# Side-chain substitutions in an antibody Fv against YcnE

The site on the putative monooxygenase YcnE from Bacillota poses a mixed chemical problem. Its largely helical surface sets glutamates and glutamines beside leucine and tyrosine, so a binder must cover nonpolar atoms while compensating polar groups for the water they lose. All structures and outcomes described here were computed, and no affinity was measured.

Target: MKTKENLLLNVTYTTKPGKRTEFIKTLTQLGVVEQSKQESGNIRYDYFYPLNSDDQLYLVEIWEDSKALALHTQTEHYKQLQSCKNEYLMHTQIEKFYICTTQ

Starting Fv: VH: QVQLVQSGAEVKKPGASVKVSCKASGYDFEFHLIHWVRQAPGQGLEWVGWIYPKLGNPFYAQKFRGRVTMTRDTSISTAYMELSRLRSDDTAVYYCARPFGVIPEQTFVFGPWGRGTLVTVSS VL: QAVLTQPPSVSGAPGQRVTISCTGSSSNGRGFYGIHWYQQLPGTAPKLLIYEDNKRPSGVPDRFSGSKSGTSASLAITGLQAEDEADYYCQSREAASVNVVFGGGTQLTVL

Predicted complex (target, then binder):
């Protein structure tokens, strides 16, 4: 079996005070979550609440390779996410990793 | 109960514009998409686009880009669709529709529909 | 262009079973999300009949059912009744897209 390198993104959104729940509702209504998960190069696209913060939202993305991520950034649902950031977010932190999957 | 009440029938000349309204009640207007769908006489359904009322951001089907504008007034829970440079083949019933539910799989499933607004374009 | 293709018409007698097909052809090669079905009685707005291939909303009789295999979906109506005479539309979204696509519609006649 071949070892394959995937791209992992750990994204931390810091939302404006009191805006976290509305942010995730908006992403859901705009189809950002569902459509990202259904891209052929997407392995994972999940949001999480940190246990010790009311104003942060954690996103774990795993993409087949950097080409899959590049295609993701050209999608309409990605553009919809970008369009709502000024309403909801104070800042975004992204950590990028190459990971090896085991079979 | 969820209701979508649309404005009355319109008769327009080619080259004019029309603005159709859709007043929502019985649910949280801001957090559900409003889709617009049209149906020419004797023809099938054709999706025009959607608007997300909370942010006012629309998305238009490619066929209508440059001619359609979707807006809303959240203070009166009303969505609007304006179509410009009308042609005779824009004659149709224009429906507004809301998503069936609030979960991701249901935002592009059309649940409640308005009764439609007939727009007739004739010279 | 992404397309959902339906037969223009089908017919059946009261009590019989009819099926209406819906076949997808995507423009980006990625297929379609779930298939939804709408009933449109004459002079009325469409009504949701089946969603996500095979789920019925509350209030829709179980004699309406849906299925999907690959790019092909089917609406089945059993125990056909005169009130079922209507136009039926399938609808979906192309994968990796926000574009909504309707089928051309199928006119059901109850003989």
């Amino acid at each position: 079996m071949k070892t394959k390198e995937n791209l992992l993104l750990n994204v931390t959104y810091t939302t404006k005070p009191g805006k976290r729940t509305e942010f995730i509702k908006t992403l859901t209504q705009l189809g950002v979550v569902e459509q990202s998960k259904q891209e052929s190069g997407n392995i994972r696209y999940d949001y999480f609440y940190p246990l010790n913060s009311d104003d942060q939202l954690y996103l774990v993305e795993i993409w087949e390779d950097s080409k899959a991520l590049a295609l993701h950034t050209q999608t309409e649902h990605y553009k919809q996410l970008q369009s709502c950031k000024n309403e909801y977010l104070m800042h975004t932190q992204i950590e990028k990793f190459y990971i090896c999957t085991t079979q | 109960q969820v209701q979508l009440v649309q404005s009355g029938a319109e008769v327009k000349k080619p080259g004019a514009s029309v603005k159709v309204s859709c007043k929502a009640s019985g649910y949280d207007f801001e957090f559900h998409l409003i889709h617009w769908v049209r149906q020419a006489p004797g023809q099938g359904l054709e999706w025009v686009g959607w608007i997300y009322p909370k942010l006012g951001n629309p998305f238009y089907a490619q066929k209508f880009r440059g001619r359609v504008t979707m807006t809303r007034d959240t203070s009166i829970s009303t969505a609007y669709m304006e179509l410009s440079r009308l042609r005779s083949d824009d004659t149709a019933v224009y429906y507004c529709a809301r998503p069936f539910g609030v979960i991701p799989e249901q935002t592009f499933v059309f649940g409640p529909w308005g009764r439609g607004t007939l727009v007739t374009v004739s010279s | 262009q992404a397309v959902l293709t339906q037969p223009p018409s089908v017919s059946g007698a009261p009590g019989q079973r009819v099926t209406i097909s819906c076949t997808g052809s995507s423009s980006n090669g990625r297929g379609f999300y779930g298939i939804h079905w709408y009933q449109q009685l004459p002079g009325t707005a469409p009504k949701l009949l089946i969603y996500e291939d095979n789920k019925r909303p509350s209030g829709v009789p179980d004699r309406f059912s849906g299925s999907k295999s690959g790019t092909s979906a089917s609406l089945a109506i059993t125990g056909l009744q005169a009130e079922d005479e209507a136009d039926y539309y399938c609808q979906s979204r192309e994968a990796a897209s926000v574009n909504v696509v309707f089928g051309g519609g199928t006119q059901l006649t109850v003989l």

Binder residues are marked HC (heavy chain) or LC (light chain), and unmarked residues belong to the target. Numbering is sequential along each chain.

## CDR-H2 and the CDR3 loops

Trial 1, HC Tyr52→Lys, replaced a tyrosine that hydrogen-bonded to Thr26 and lay against Thr26, Gln29 and Leu30. The variant was predicted to lose affinity, so the starting Fv remained the working design. No reliable pose emerged, but a flexible, charged chain is probably a poor substitute for this ring.

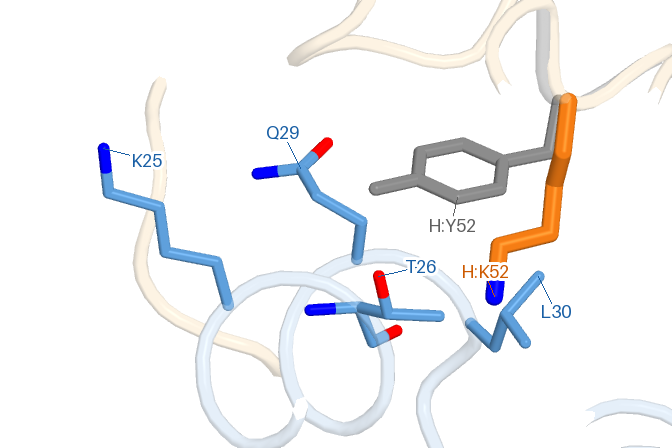
HC Tyr52→Lys overlaid on the earlier pose, with the old side chain gray, the new one orange, and target Lys25, Thr26, Gln29 and Leu30 blue. Each close-up shows one of several predicted models, with close polar atoms joined by dashes; the text goes by what most predictions agree on, which may be fewer bonds.

Trial 2 combined HC Leu55→Ile/HC Pro104→Lys/LC Ala96→Leu. The leucine had contacted Cys84, Glu87 and Tyr88, the proline Thr28 and Glu34, and the alanine, marginally, Glu39. The change seemed to hurt predicted binding and was dropped. The variant could not be placed with confidence, leaving the cause unresolved.

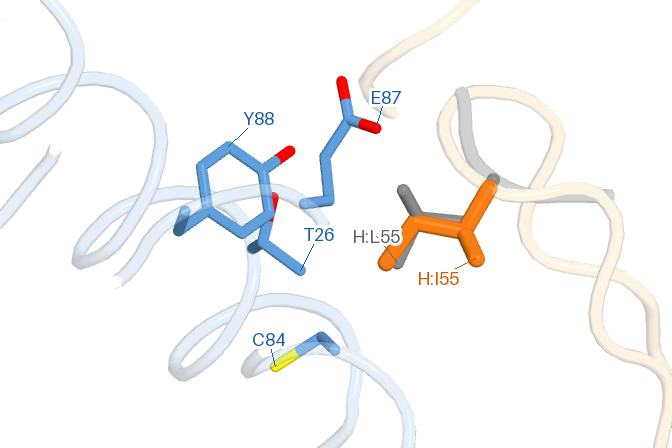
HC Leu55→Ile overlaid on the earlier pose, near Cys84, Glu87 and Tyr88.

Trial 3, HC Glu105→Ser/LC Arg93→Asn, altered two neighbours of Glu34: the glutamate grazed it, and the arginine formed a salt bridge with it. The variant behaved in the model as a greatly improved binder and became the working design. Both new residues made little contact, but HC Pro104 reached Val33, and HC Thr107 met Thr28 and hydrogen-bonded to its backbone. Removing a negative charge near Glu34 may have helped, although neither substitution was isolated.

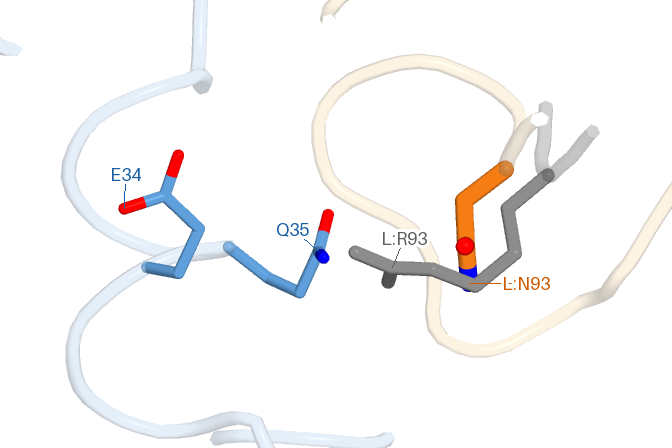
LC Arg93→Asn beside Glu34 and Gln35.

Trial 4, LC Val98→Tyr, replaced a valine resting against Glu76. The variant gained predicted affinity and was carried forward. The tyrosine contacted Leu30, Glu76, His77 and Gln80 and hydrogen-bonded to the Leu30 backbone. A ring long enough to span this patch and anchor its hydroxyl probably outweighed the loss of the HC Thr107 hydrogen bond.

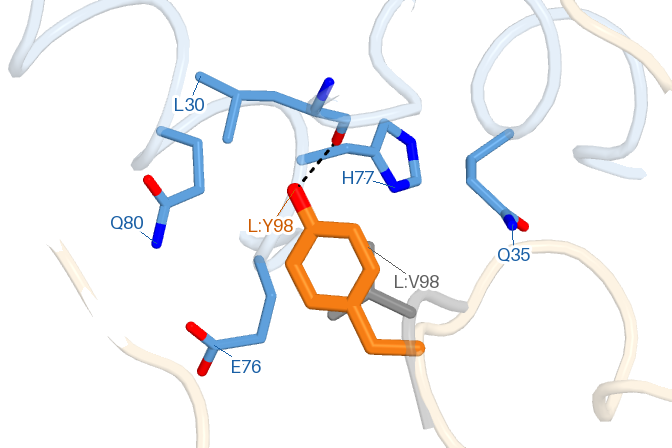
LC Val98→Tyr among Leu30, Glu76, His77 and Gln80.

## The loops around Gln29 and Gln38

Trial 5 introduced HC Phe31→Ser/HC Tyr52→Thr/HC Val102→His. The phenylalanine had covered Glu22 and Lys25, and the tyrosine Thr26, Gln29 and Leu30, while the valine skimmed Thr28 and Gln29. The change seemed to hurt predicted binding severely and was discarded. The pose shifted, with histidine engaging Lys25 and Thr28 but serine and threonine scarcely reaching the target. Removing two rings plausibly cost too much packing.

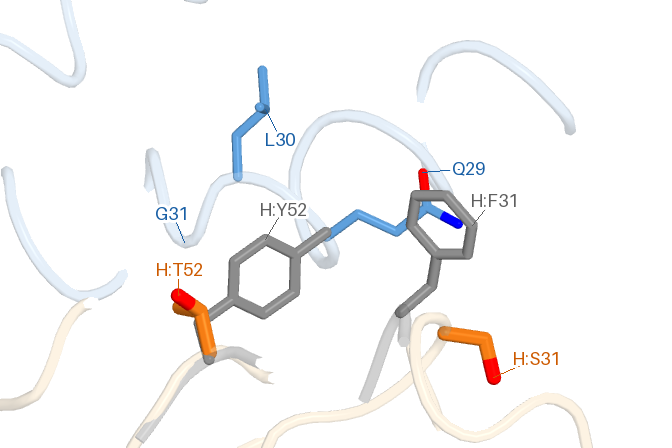
HC Tyr52→Thr/HC Phe31→Ser near Gln29, Leu30 and Gly31, with the old binder overlaid on the new pose.

Trial 6 tested HC His32→Leu/HC Thr107→Val/LC Asn93→Arg. The threonine had lain against Thr28 and Gln29, whereas the histidine only brushed Gln29, and the asparagine Gln35 and Gln38. The variant was modelled as an improved binder and became the working design. Leucine stayed marginal, valine kept the threonine's packing, and the restored arginine contacted Gln35 and hydrogen-bonded to Gln38. That bond, or burying a methyl in place of a hydroxyl, could explain the gain.

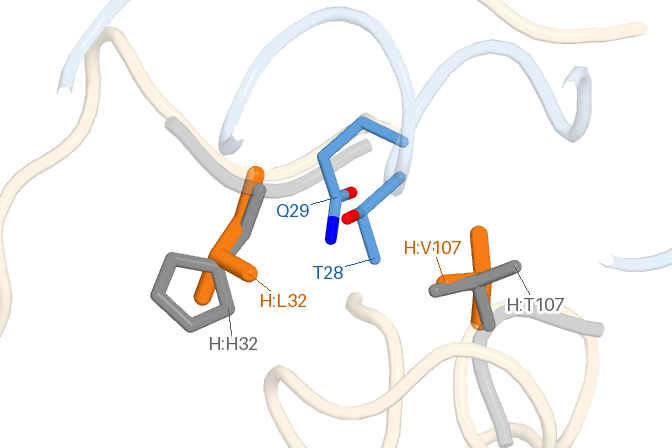
HC Thr107→Val/HC His32→Leu beside Thr28 and Gln29.

Trial 7 made HC Tyr52→Phe/HC Pro104→Asn/LC Tyr98→Met. The tyrosines had hydrogen-bonded to Thr26 and the Leu30 backbone, respectively, and the proline had touched Thr28 and Glu34. The variant lost much of its predicted affinity and was rejected. Asparagine bonded to Glu34 and phenylalanine preserved the ring contacts, but methionine reached only Glu76 and His77. Losing both hydroxyl anchors probably contributed.

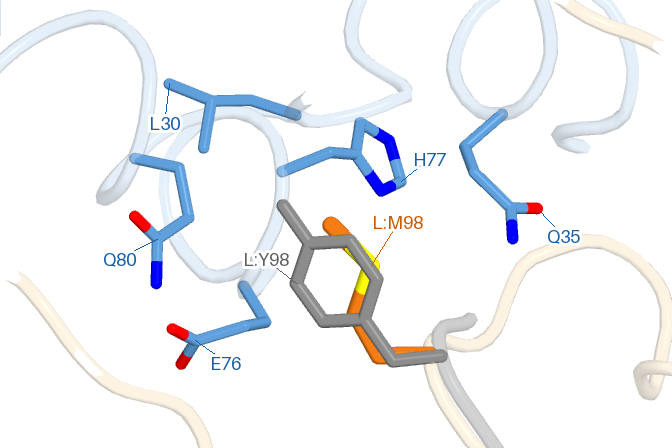
LC Tyr98→Met among Leu30, Glu76, His77 and Gln80.

Trial 8 comprised HC Leu32→His/LC Tyr33→Leu/LC Ala96→Ile. The leucine had grazed Gln29, the tyrosine had contacted Gln38, and the alanine Gln38 and Glu39. The change appeared to hurt computed binding and was not retained. All three positions kept their contacts, offering no local explanation. Elsewhere, two salt bridges formed, while HC Leu55 left Tyr88 and LC Arg93 lost its Gln38 bond.

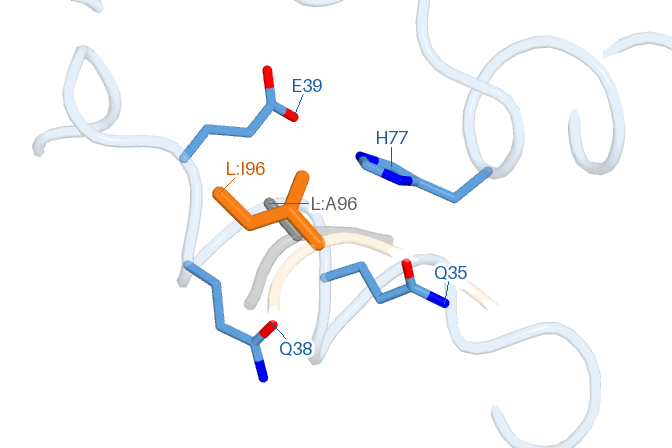
LC Ala96→Ile near Gln35, Gln38 and Glu39.

## The Glu22 and Glu34 flanks and the surface between them

Trial 9, HC Lys54→Phe, replaced a lysine salt-bridged to Glu22. The variant behaved in the model as a severely compromised binder, so lysine stayed. The ring lay against Glu87 and Tyr88 instead, suggesting that extra packing could not replace a charge pair on this acidic flank.

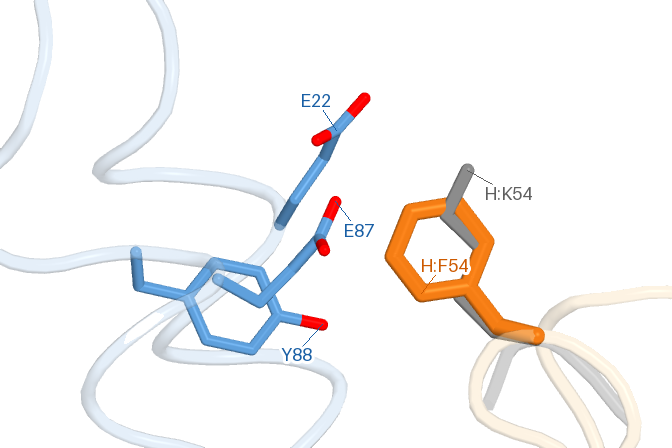
HC Lys54→Phe with Glu22, Glu87 and Tyr88.

Trial 10, LC Ala95→Ile, enlarged a residue touching Gln38. The variant roughly kept its predicted affinity and was not adopted. Isoleucine still contacted only Gln38, so its added bulk apparently found little more to cover.

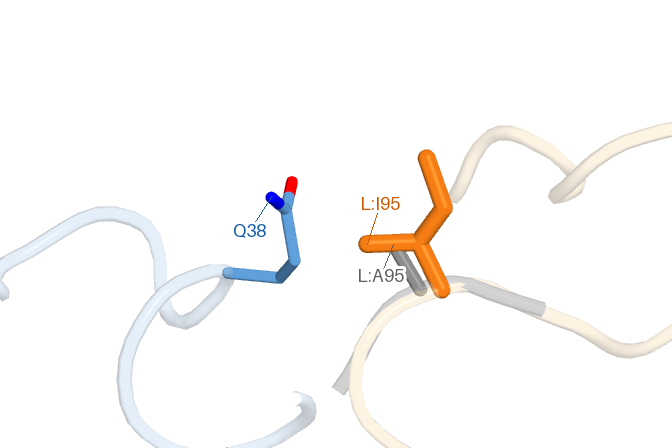
LC Ala95→Ile beside Gln38.

Trial 11, HC Tyr52→Ser/HC Pro104→His, replaced the ring over Thr26, Gln29 and Leu30 and the proline against Thr28 and Glu34. The change seemed to hurt predicted binding badly and was dropped. Histidine hydrogen-bonded to the Gln29 and Gly31 backbones, but serine made no lasting contact. Loss of the tyrosine was a likely cause, given trial 1, though losing the rigid proline may also have mattered.

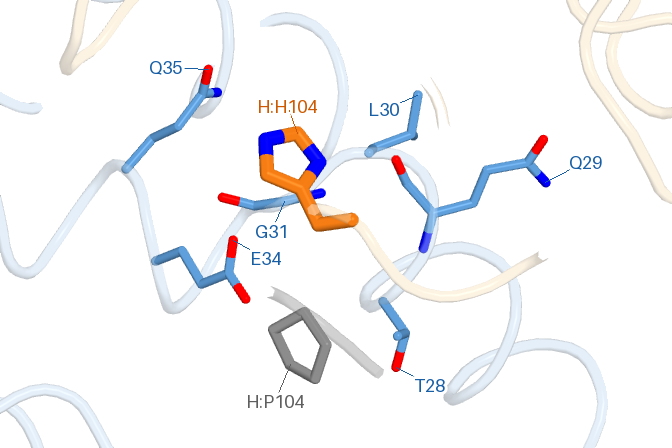
HC Pro104→His near Thr28, Gln29, Gly31 and Glu34.

Trial 12 paired HC Val102→Ile/LC Tyr98→Leu. The valine had skimmed Thr28 and Gln29, while the tyrosine spanned Leu30, Gln35, Glu76, His77 and Gln80. The variant lost predicted affinity sharply and was set aside. Isoleucine remained peripheral, and leucine held only Glu76 and His77, pointing to the tyrosine's lost reach and hydrogen bond as the likelier cause.

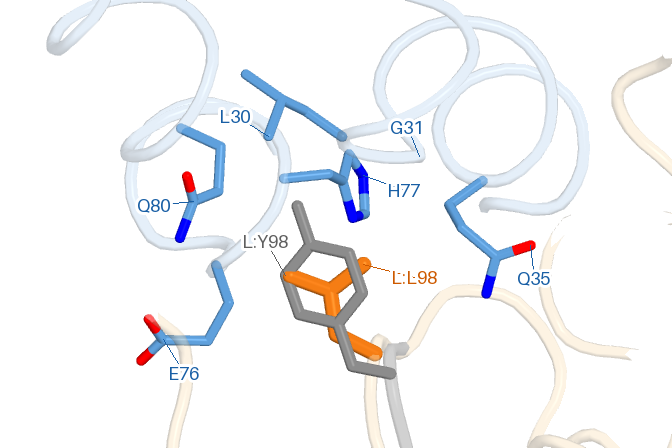
LC Tyr98→Leu among Leu30, Gln35, Glu76, His77 and Gln80.

## The rim of the interface

Trial 13, LC Tyr33→His, exchanged a ring resting on Gln38. The change seemed to do little to predicted binding, and tyrosine was retained. Histidine contacted and hydrogen-bonded to both Glu34 and Gln38, but these bonds may only have repaid the cost of displacing water.

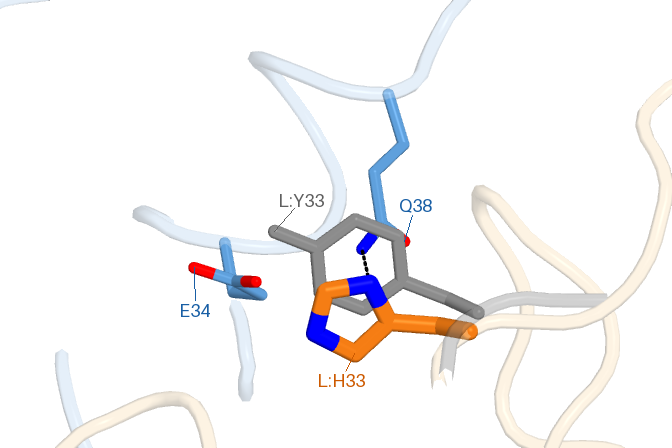
LC Tyr33→His beside Glu34 and Gln38.

Trial 14, HC Ile103→Tyr, altered a residue that just reached Thr28. The variant was modelled as about equivalent to the working design, which stood. Tyrosine made equally slight contact, suggesting that this position contributed little to the interface.

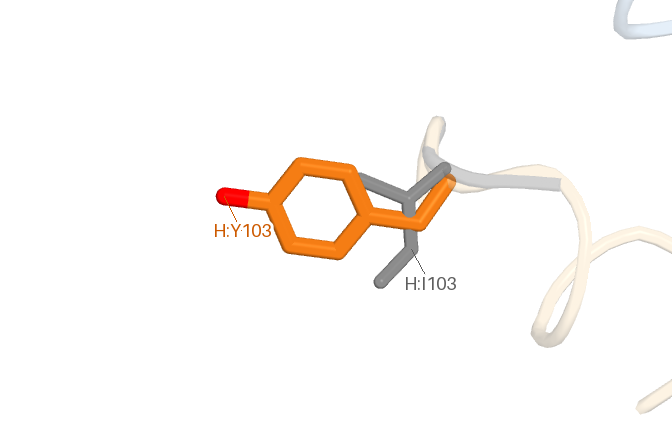
HC Ile103→Tyr, with no target residue close enough to be drawn.

Trial 15, HC Lys54→His, again replaced the salt-bridge partner of Glu22. The variant lost predicted affinity and was not kept. Histidine hydrogen-bonded to Glu22 and Tyr88 but formed no salt bridge. Because histidine is mostly neutral, this result and the phenylalanine trial both suggested a preference for positive charge.

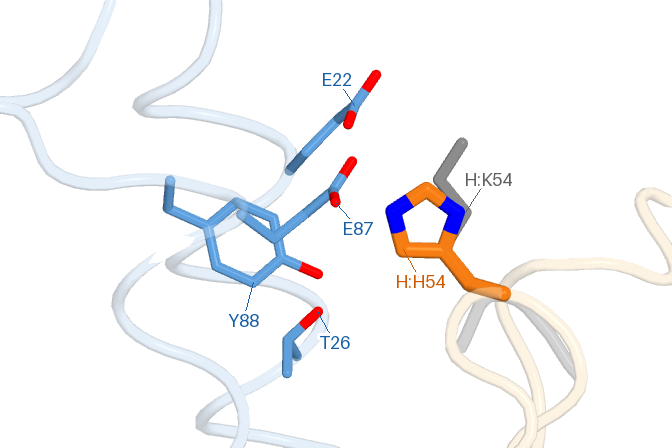
HC Lys54→His with Glu22, Thr26, Glu87 and Tyr88.

Trial 16, HC Ser105→Asn, changed a residue in glancing contact with Glu34. The variant essentially kept its predicted affinity, and serine stayed. Asparagine was just as peripheral, so either small, neutral side chain appeared acceptable.

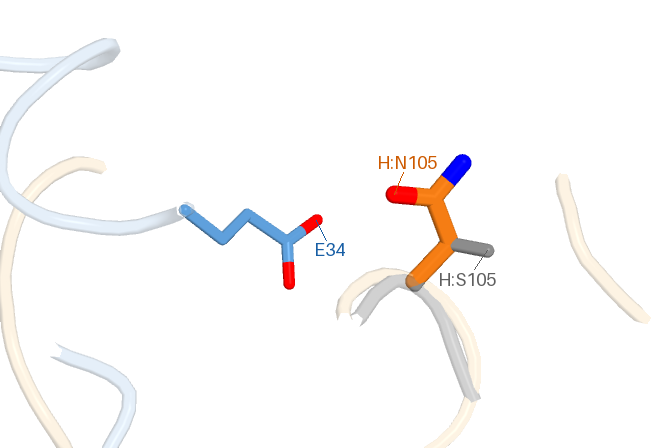
HC Ser105→Asn beside Glu34.

## The Gln29 and Leu30 backbone

Trial 17, HC Gly101→Ser/LC Tyr98→His, replaced a glycine grazing Gln29 and the tyrosine bonded to the Leu30 backbone. The change seemed to hurt computed binding greatly and was rejected. Serine remained marginal, while histidine contacted only Gln35 and His77. The shorter ring probably could not bridge to Leu30.

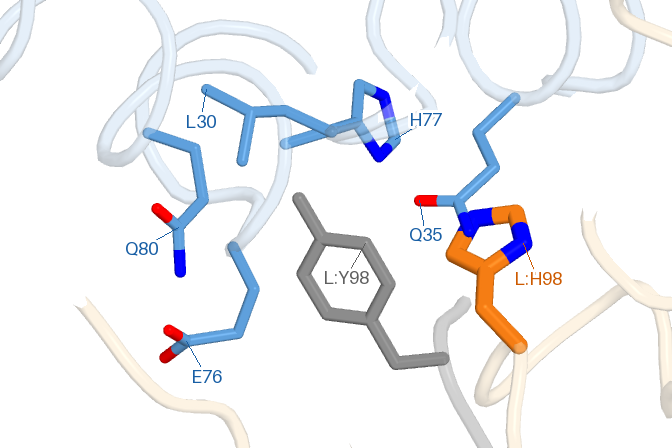
LC Tyr98→His among Leu30, Gln35, Glu76, His77 and Gln80.

Trial 18 introduced HC Leu33→His/LC Ser97→His. The leucine had lain against Gln29 and bonded to it through its own backbone, while the serine brushed Gln35. The variant behaved in the model as a severely compromised binder and was discarded. HC His33 bonded to the Gln29 backbone instead, LC His97 made little contact, and two LC hydrogen bonds to Gln38 disappeared. A polar ring may have fitted poorly in the leucine's place, but the substitutions were not separated.

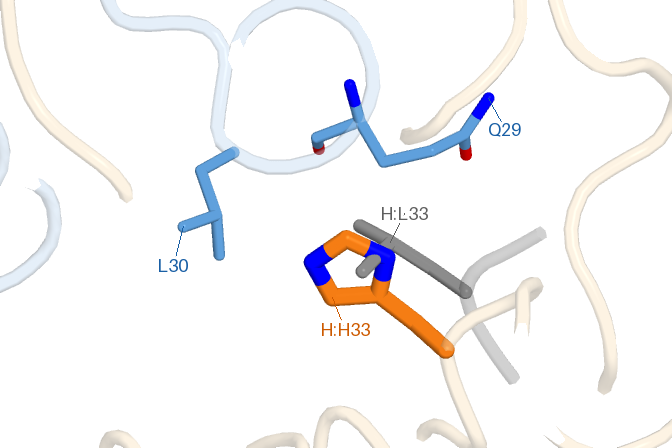
HC Leu33→His beside Gln29 and Leu30.

## The whole interface

The best design was that of trial 6, predicted to bind far better than the starting Fv. Its net substitutions were HC His32→Leu/HC Glu105→Ser/HC Thr107→Val/LC Val98→Tyr.

Final Fv: VH: QVQLVQSGAEVKKPGASVKVSCKASGYDFEFLLIHWVRQAPGQGLEWVGWIYPKLGNPFYAQKFRGRVTMTRDTSISTAYMELSRLRSDDTAVYYCARPFGVIPSQVFVFGPWGRGTLVTVSS VL: QAVLTQPPSVSGAPGQRVTISCTGSSSNGRGFYGIHWYQQLPGTAPKLLIYEDNKRPSGVPDRFSGSKSGTSASLAITGLQAEDEADYYCQSREAASYNVVFGGGTQLTVL

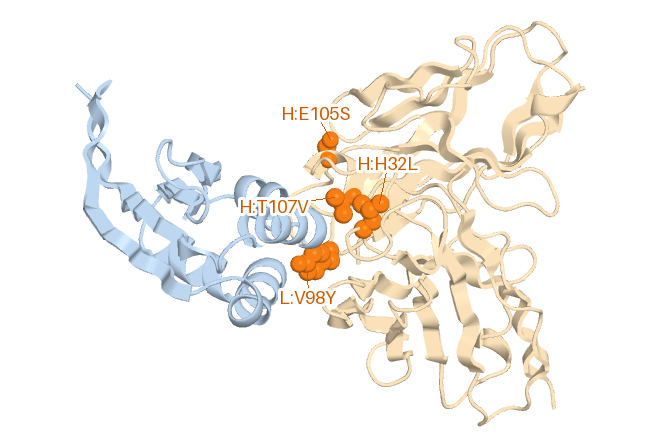
The final complex, with the target pale blue, the binder pale orange and the substituted side chains as orange spheres.

The predictions favored two tyrosines that combined ring packing with a hydrogen bond: HC Tyr52 at Thr26, Gln29 and Leu30, and LC Tyr98 between Leu30 and the helix bearing Glu76, His77 and Gln80. They also favored a positive charge at HC position 54, opposite Glu22. Less directly, combined substitutions supported nonpolar residues at HC Phe31, HC Leu33, HC Leu55, HC Pro104 and HC Val107, and a small, neutral residue at HC position 105. HC position 103 and LC positions 33 and 95 tolerated the single substitutions tried.

The predictions argued against shortening either anchoring tyrosine, neutralizing HC Lys54 and, more tentatively, placing an acid beside Glu34. Extra bulk or hydrogen bonds at the rim brought no predicted gain on their own.